Biochemist: How does a small helical binder cover exposed aromatic and aliphatic side chains while also satisfying the backbone polar groups between them? That is the problem at this site on the molybdopterin synthase sulfur carrier subunit from Rhodospirillales.

The target sequence is: MWPAPRGWRRSSPALPRVTLKLFALLGARLPPGSVANATEVVTAEGTCVADILSGFGLTDRECHLVLLNGNFVPVDERASTRVTEGDAVAVWPPIGGG

The starting minibinder is: PPPGPSEASAVEAILEFLLIWGRRNGLDMNRVRRIAREVRRRRMGFREVRRYLRENGIDLEEVLESLEEQ

In silico complex, binder last:
């Protein structure tokens, strides 16, 4: 195991990085060059699921199924559910035009 | 207790995905429709649906992620 260079870990606490997956038509909101319907989002400490969704211009109506690490997040919990380093948020839109 | 409206809507979306996935993977669609009926009859929430599908040999995460290639 190589020791870390002296300034690398001390100078910058890592901001949480979260994977955002947007399925079906929501994929159009991903940055150009996104792969596997996913992008990485660098977040501030204390970011919640709702912050991530609003940052991509997604309304509650467009986000029909939201999973955090494979677990369902109800609409009324999105603003109180925080994300941490390595979390995955996956979003599906309404099916059938709903 | 039965799922609230947000969770019930999410479960309905899962059932629609399951039907699409079952067709694409050549499953017996009478069996898939029976699963969907039972989920609705019992008013299953998300965790119960995941468990029920697993008991029937279906990995929910596989179903959901396989649809990314639309």
């Amino acid at each position: 195991m190589w020791p870390a260079p002296r300034g690398w870990r001390r100078s910058s606490p890592a901001l949480p990085r979260v994977t955002l997956k947007l399925f079906a038509l929501l994929g159009a909101r991903l940055p150009p060059g996104s792969v596997a319907n996913a992008t990485e989002v660098v977040t501030a400490e204390g970011t919640c699921v709702a912050d991530i969704l609003s940052g991509f211009g997604l309304t509650d109506r467009e986000c029909h199924l939201v999973l955090l690490n494979g677990n369902f997040v109800p609409v009324d919990e999105r603003a109180s559910t925080r994300v941490t380093e390595g979390d995955a948020v996956a979003v599906w839109p309404p099916i059938g035009g709903g | 207790p039965p799922p609230g409206p947000s969770e019930a809507s999410a479960v309905e979306a899962i059932l629609e995905f399951l039907l699409i996935w079952g067709r694409r993977n050549g499953l017996d669609m009478n069996r898939v429709r029976r699963i969907a009926r039972e989920v609705r009859r019992r008013r299953m929430g998300f965790r119960e649906v995941r468990r029920y599908l697993r008991e029937n040999g279906i990995d929910l995460e596989e179903v959901l992620e396989s649809l990314e290639e639309q």

Structural biologist: Burying nonpolar surface is generally favorable, but polar groups that lose water need new partners. All structures and binding outcomes here are computed, and none has been measured. Each design is compared with the baseline, the best sequence so far.

Biochemist: What does F46L do in the binder's third helix?

Structural biologist: Predicted affinity falls sharply. F46 rests against target L67 and F72, whereas the leucine design has no reliable pose. Leucine is also hydrophobic, so the ring's size and shape probably matter.

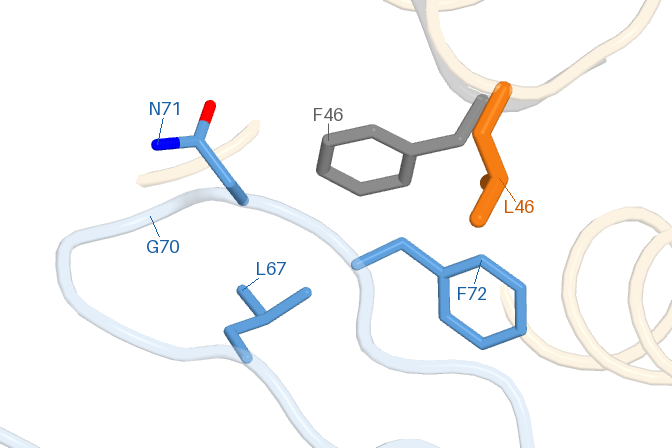
F46L beside target L67, G70, N71 and F72, with the old side chain gray, the new one orange and target residues blue. Dashes in these pictures mark polar contacts in a single prediction; the discussion ignores those that don't recur across predictions.

Biochemist: What about A13L in the first helix, with E69N in the tail?

Structural biologist: Predicted binding is stronger, and both changes enter the baseline. A13 only grazes target H64, while leucine lies against H64, P94 and I95. Position 69 goes from no lasting contact to brushing target N37. The added nonpolar packing is a plausible cause, but neither change is tested alone.

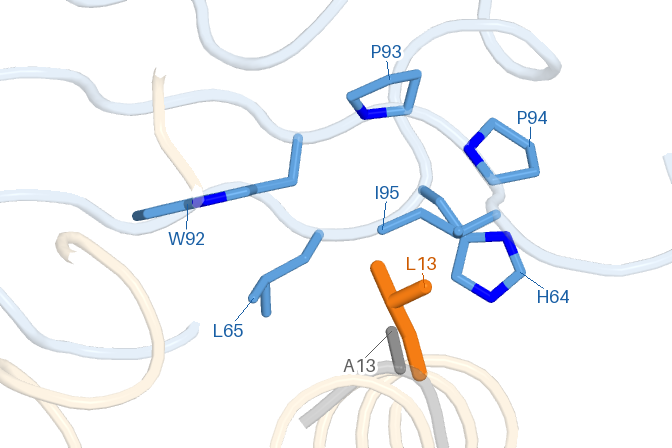
A13L among target H64, L65, W92, P93, P94 and I95.

Biochemist: And F46D?

Structural biologist: The predicted effect is strongly negative. In this baseline the ring meets target L67, N71 and F72; with aspartate, the binder cannot be placed with confidence. A small, charged group seems poorly suited to this largely nonpolar patch.

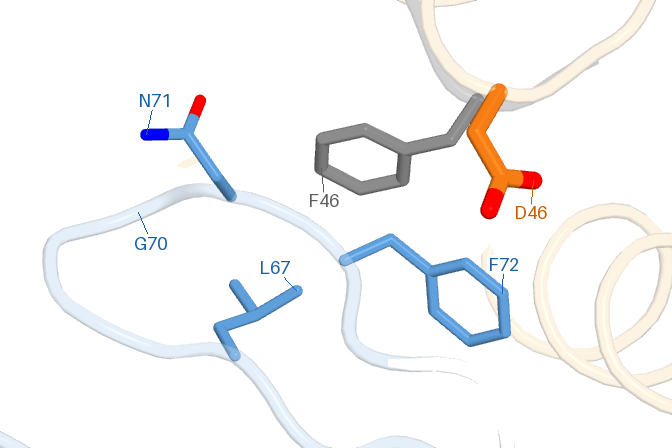
F46D, laid onto the earlier design's pose, with target L67, G70, N71 and F72.

Biochemist: How does A10T fare in the first helix?

Structural biologist: It scores far below the baseline. Alanine sits against target F72, and threonine leaves the pose uncertain. There may be no room for a branched side chain.

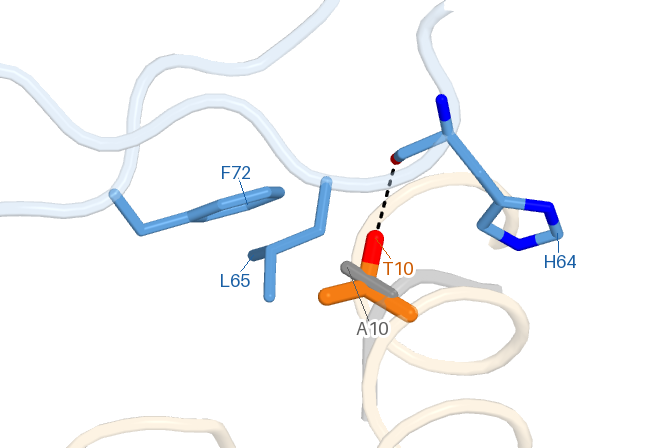
A10T near target H64, L65 and F72.

Biochemist: Suppose A10M is paired with R50L in the third helix?

Structural biologist: Predicted binding is much weaker. The baseline has A10 against target F72 and R50 hydrogen bonded to the backbone of target G70, but this design yields no dependable arrangement. Crowding by methionine, leucine's inability to make that bond, or both could be responsible.

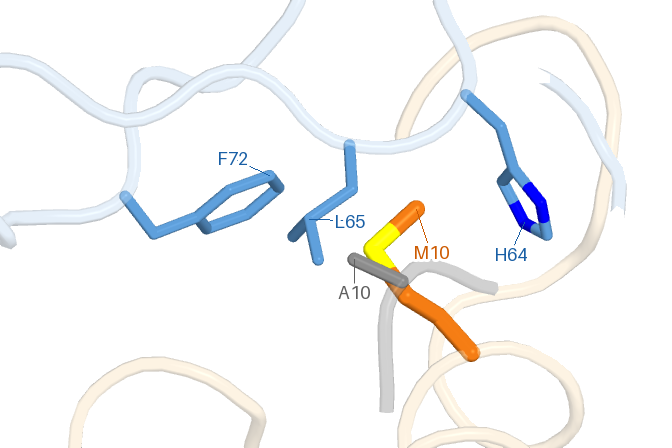
A10M with target H64, L65 and F72.

Biochemist: What happens with R50K?

Structural biologist: Predicted binding is essentially unchanged, and the baseline keeps arginine. Lysine only skims target G70, without the backbone hydrogen bond. That bond therefore seems dispensable, at least when a long, positively charged side chain remains.

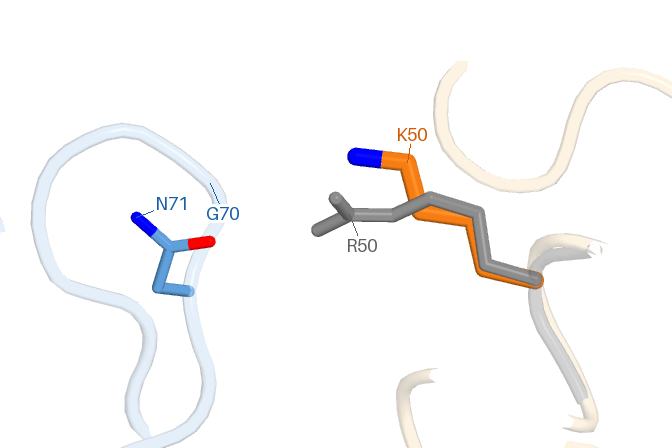
R50K beside target G70 and N71.

Biochemist: And L13N, back in the first helix?

Structural biologist: Predicted affinity falls. Leucine covers target H64, P94 and I95. Asparagine keeps the H64 contact and hydrogen bonds to the backbone of target P93 and I95, while binder I14 picks up target L65. The new bonds apparently do not repay the lost nonpolar packing and the cost of taking an amide out of water.

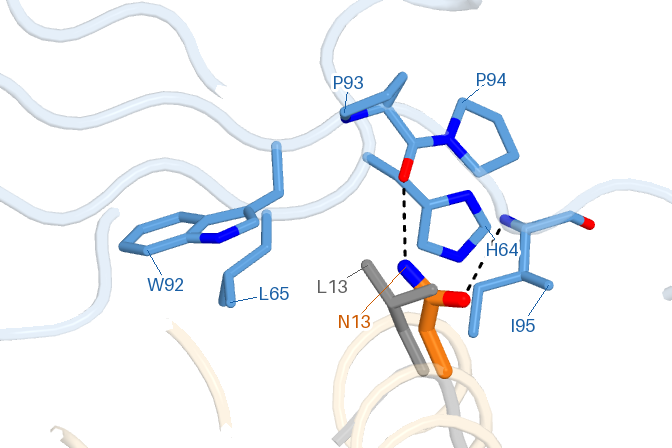
L13N with target H64, P93, P94, I95 and their neighbors.

Biochemist: Where does R50Y land?

Structural biologist: It scores below the baseline. Arginine's bond to the target G70 backbone disappears, and tyrosine finds no consistent contact. Since lysine is tolerated without that bond, positive charge or flexibility may be what is missing.

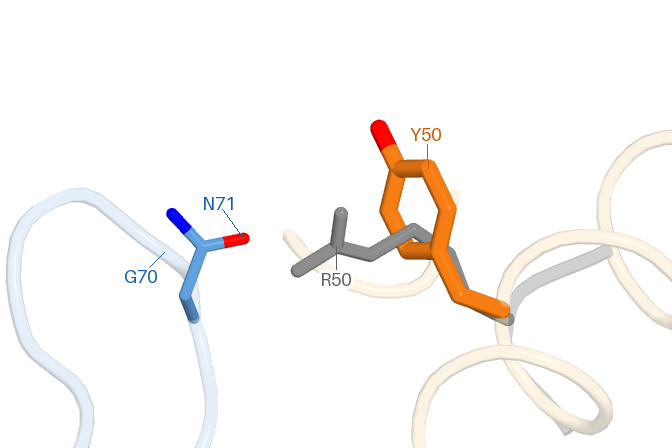
R50Y next to target G70 and N71.

Biochemist: What does A10P do?

Structural biologist: Predicted binding is greatly reduced. Where alanine fits against target F72, proline gives no trustworthy pose. It lacks a backbone amide hydrogen and may distort the first helix. Taken with the threonine and methionine designs, this suggests a need for a small residue that favors a helix.

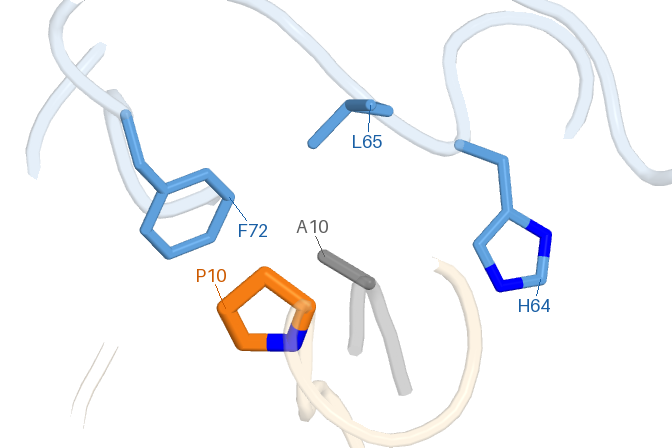
A10P alongside target H64, L65 and F72.

Biochemist: What about its neighbor, with S9Y?

Structural biologist: The predicted effect is negative. S9 hydrogen bonds to target H64 through both its backbone and its side chain, whereas tyrosine simply leans on the histidine. Ring packing seems a poor exchange for those close polar interactions.

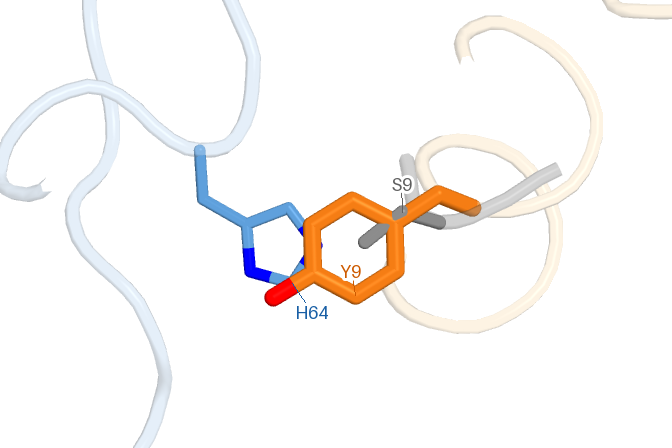
S9Y beside target H64.

Biochemist: How does E61M behave in the fourth helix?

Structural biologist: Predicted affinity rises, so M61 joins the baseline. Glutamate has no stable partner on the target, but methionine reaches target L67. Its flexible, nonpolar chain probably extends coverage of the patch that binder F46 also touches.

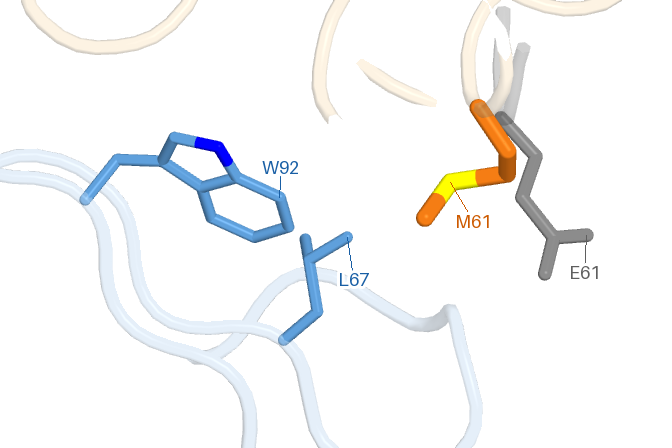
E61M with target L67 and W92.

Biochemist: And F17A, in the first helix?

Structural biologist: Predicted binding is improved, and the change is carried forward. Phenylalanine lies against target W92 and I95, while alanine hardly reaches I95. However, binder L67 now contacts W92 and forms a backbone-to-backbone hydrogen bond with target A24, and binder L13 trades target P94 for L65. Removing the ring may let the binder's tail settle onto the target.

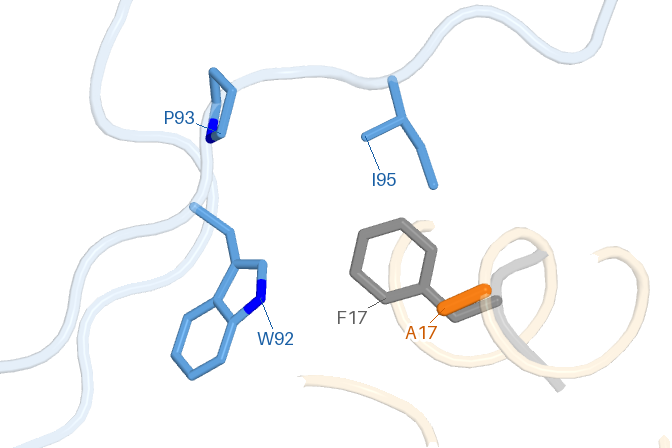
F17A near target W92, P93 and I95.

Biochemist: What follows from E16S together with A17R in that helix?

Structural biologist: Predicted binding is weaker. Serine retains little of E16's contact with target I95, and arginine extends to target W92 and I95. Binder L67 loses both of those partners and its bond to target A24, although binder E68 gains a bond to the A24 backbone. Bulk at position 17 may again displace the tail, but E16S could also contribute.

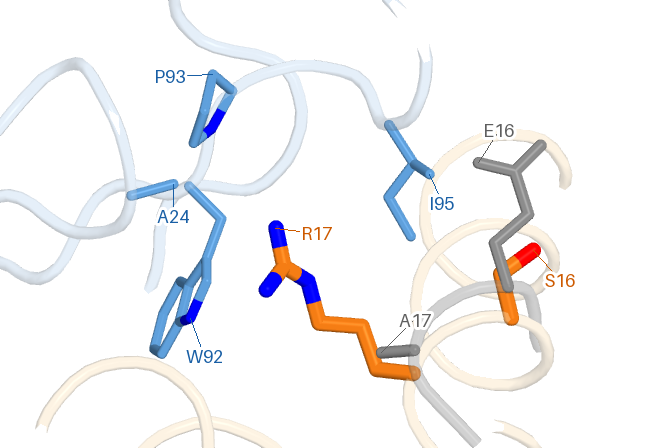
E16S and A17R with target A24, W92, P93 and I95.

Biochemist: What about L67F in the binder's tail?

Structural biologist: The predicted effect is positive, making this the baseline. Phenylalanine keeps leucine's backbone bond to target A24 and its contact with target I95, but no longer engages target W92. Binder E16 also loses I95. These contacts do not explain the gain.

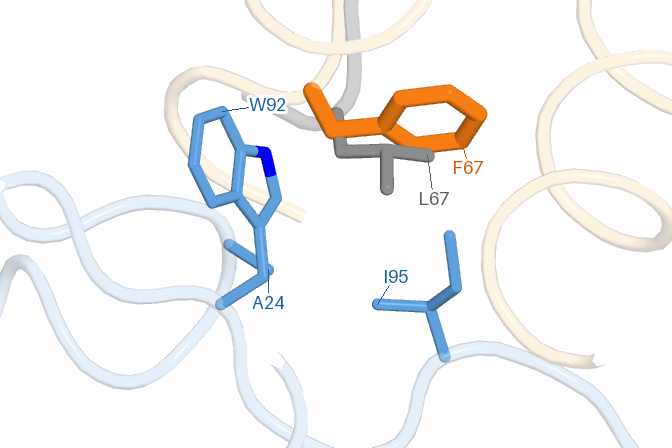
Binder L67F beside target A24, W92 and I95.

Biochemist: How does L13E fare when combined with E68Q in the tail?

Structural biologist: Predicted affinity falls. Glutamate at 13 still touches target H64 and I95, swaps target L65 for P94, and hydrogen bonds to H64 and the I95 backbone. Binder S9 loses its backbone bond to H64. Q68 stays against target N37 but lacks E68's backbone bonds to target A24 and N37. Partly burying a charge and loosening the tail could both be costly; this design cannot separate them.

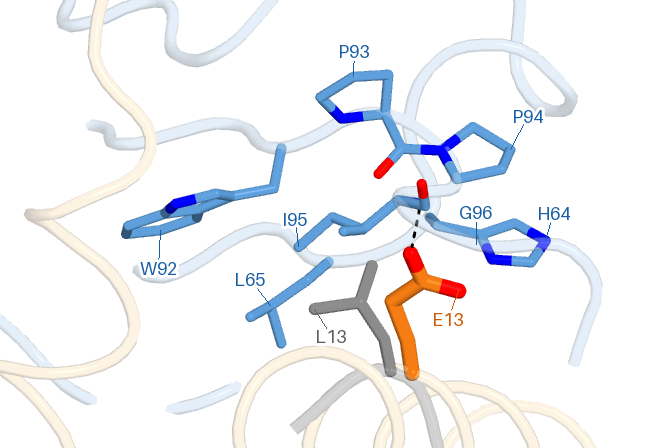
L13E with target H64, L65, P94, I95 and nearby residues.

Biochemist: And E68A alone?

Structural biologist: Predicted binding is about the same, so E68 stays. Glutamate rests on target N37 and bonds through its backbone to target A24 and N37, while alanine only brushes those residues and target F23. E68's contacts therefore appear to add little overall.

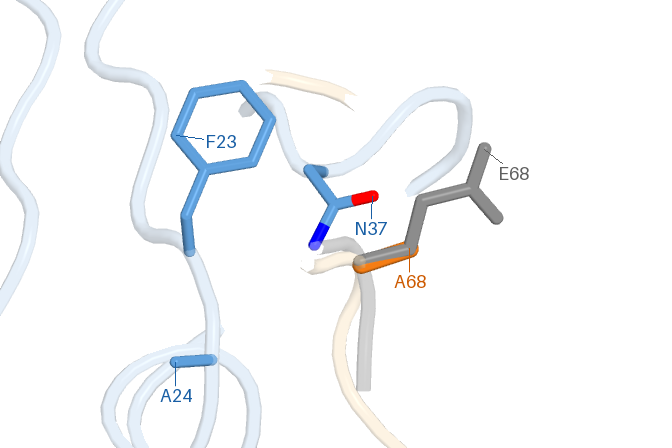
E68A near target F23, A24 and N37.

Biochemist: Which design comes out best overall?

Structural biologist: The one carrying A13L, F17A, E61M, L67F and E69N. Its predicted binding is far stronger than the starting design's, and its interface is modelled with confidence.

Its sequence is: PPPGPSEASAVELILEALLIWGRRNGLDMNRVRRIAREVRRRRMGFREVRRYLRENGIDLMEVLESFENQ

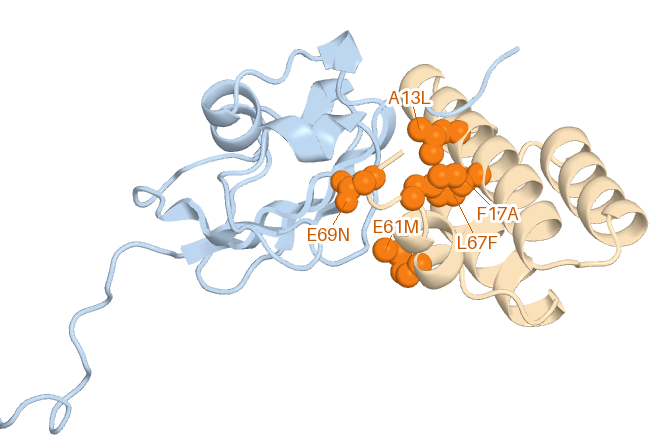
The whole final complex, with the target pale blue, the binder pale orange and side chains that differ from the start as orange spheres.

Biochemist: So what does this target want from a binder?

Structural biologist: The predictions favor nonpolar side chains matched to the available space: a small alanine at 10 against target F72, an aromatic ring at 46 against target L67 and F72, leucine at 13 across target H64, L65 and I95, and methionine at 61 on target L67. They also favor a small residue at 17, apparently leaving room for the tail, where F67 meets target I95 and pairs its backbone with target A24.

Around that core, they favor serine at 9 for bonding to target H64 and arginine or lysine at 50 near target G70, while position 68 tolerates alanine. Binder S6, E7, L64 and E65 also contact the target, but no design probes them.

They argue against threonine or proline at 10, leucine or aspartate at 46, tyrosine at 9 or 50, and bulk at 17. Polar replacements at 13 also look unfavorable, even when they add hydrogen bonds to the target.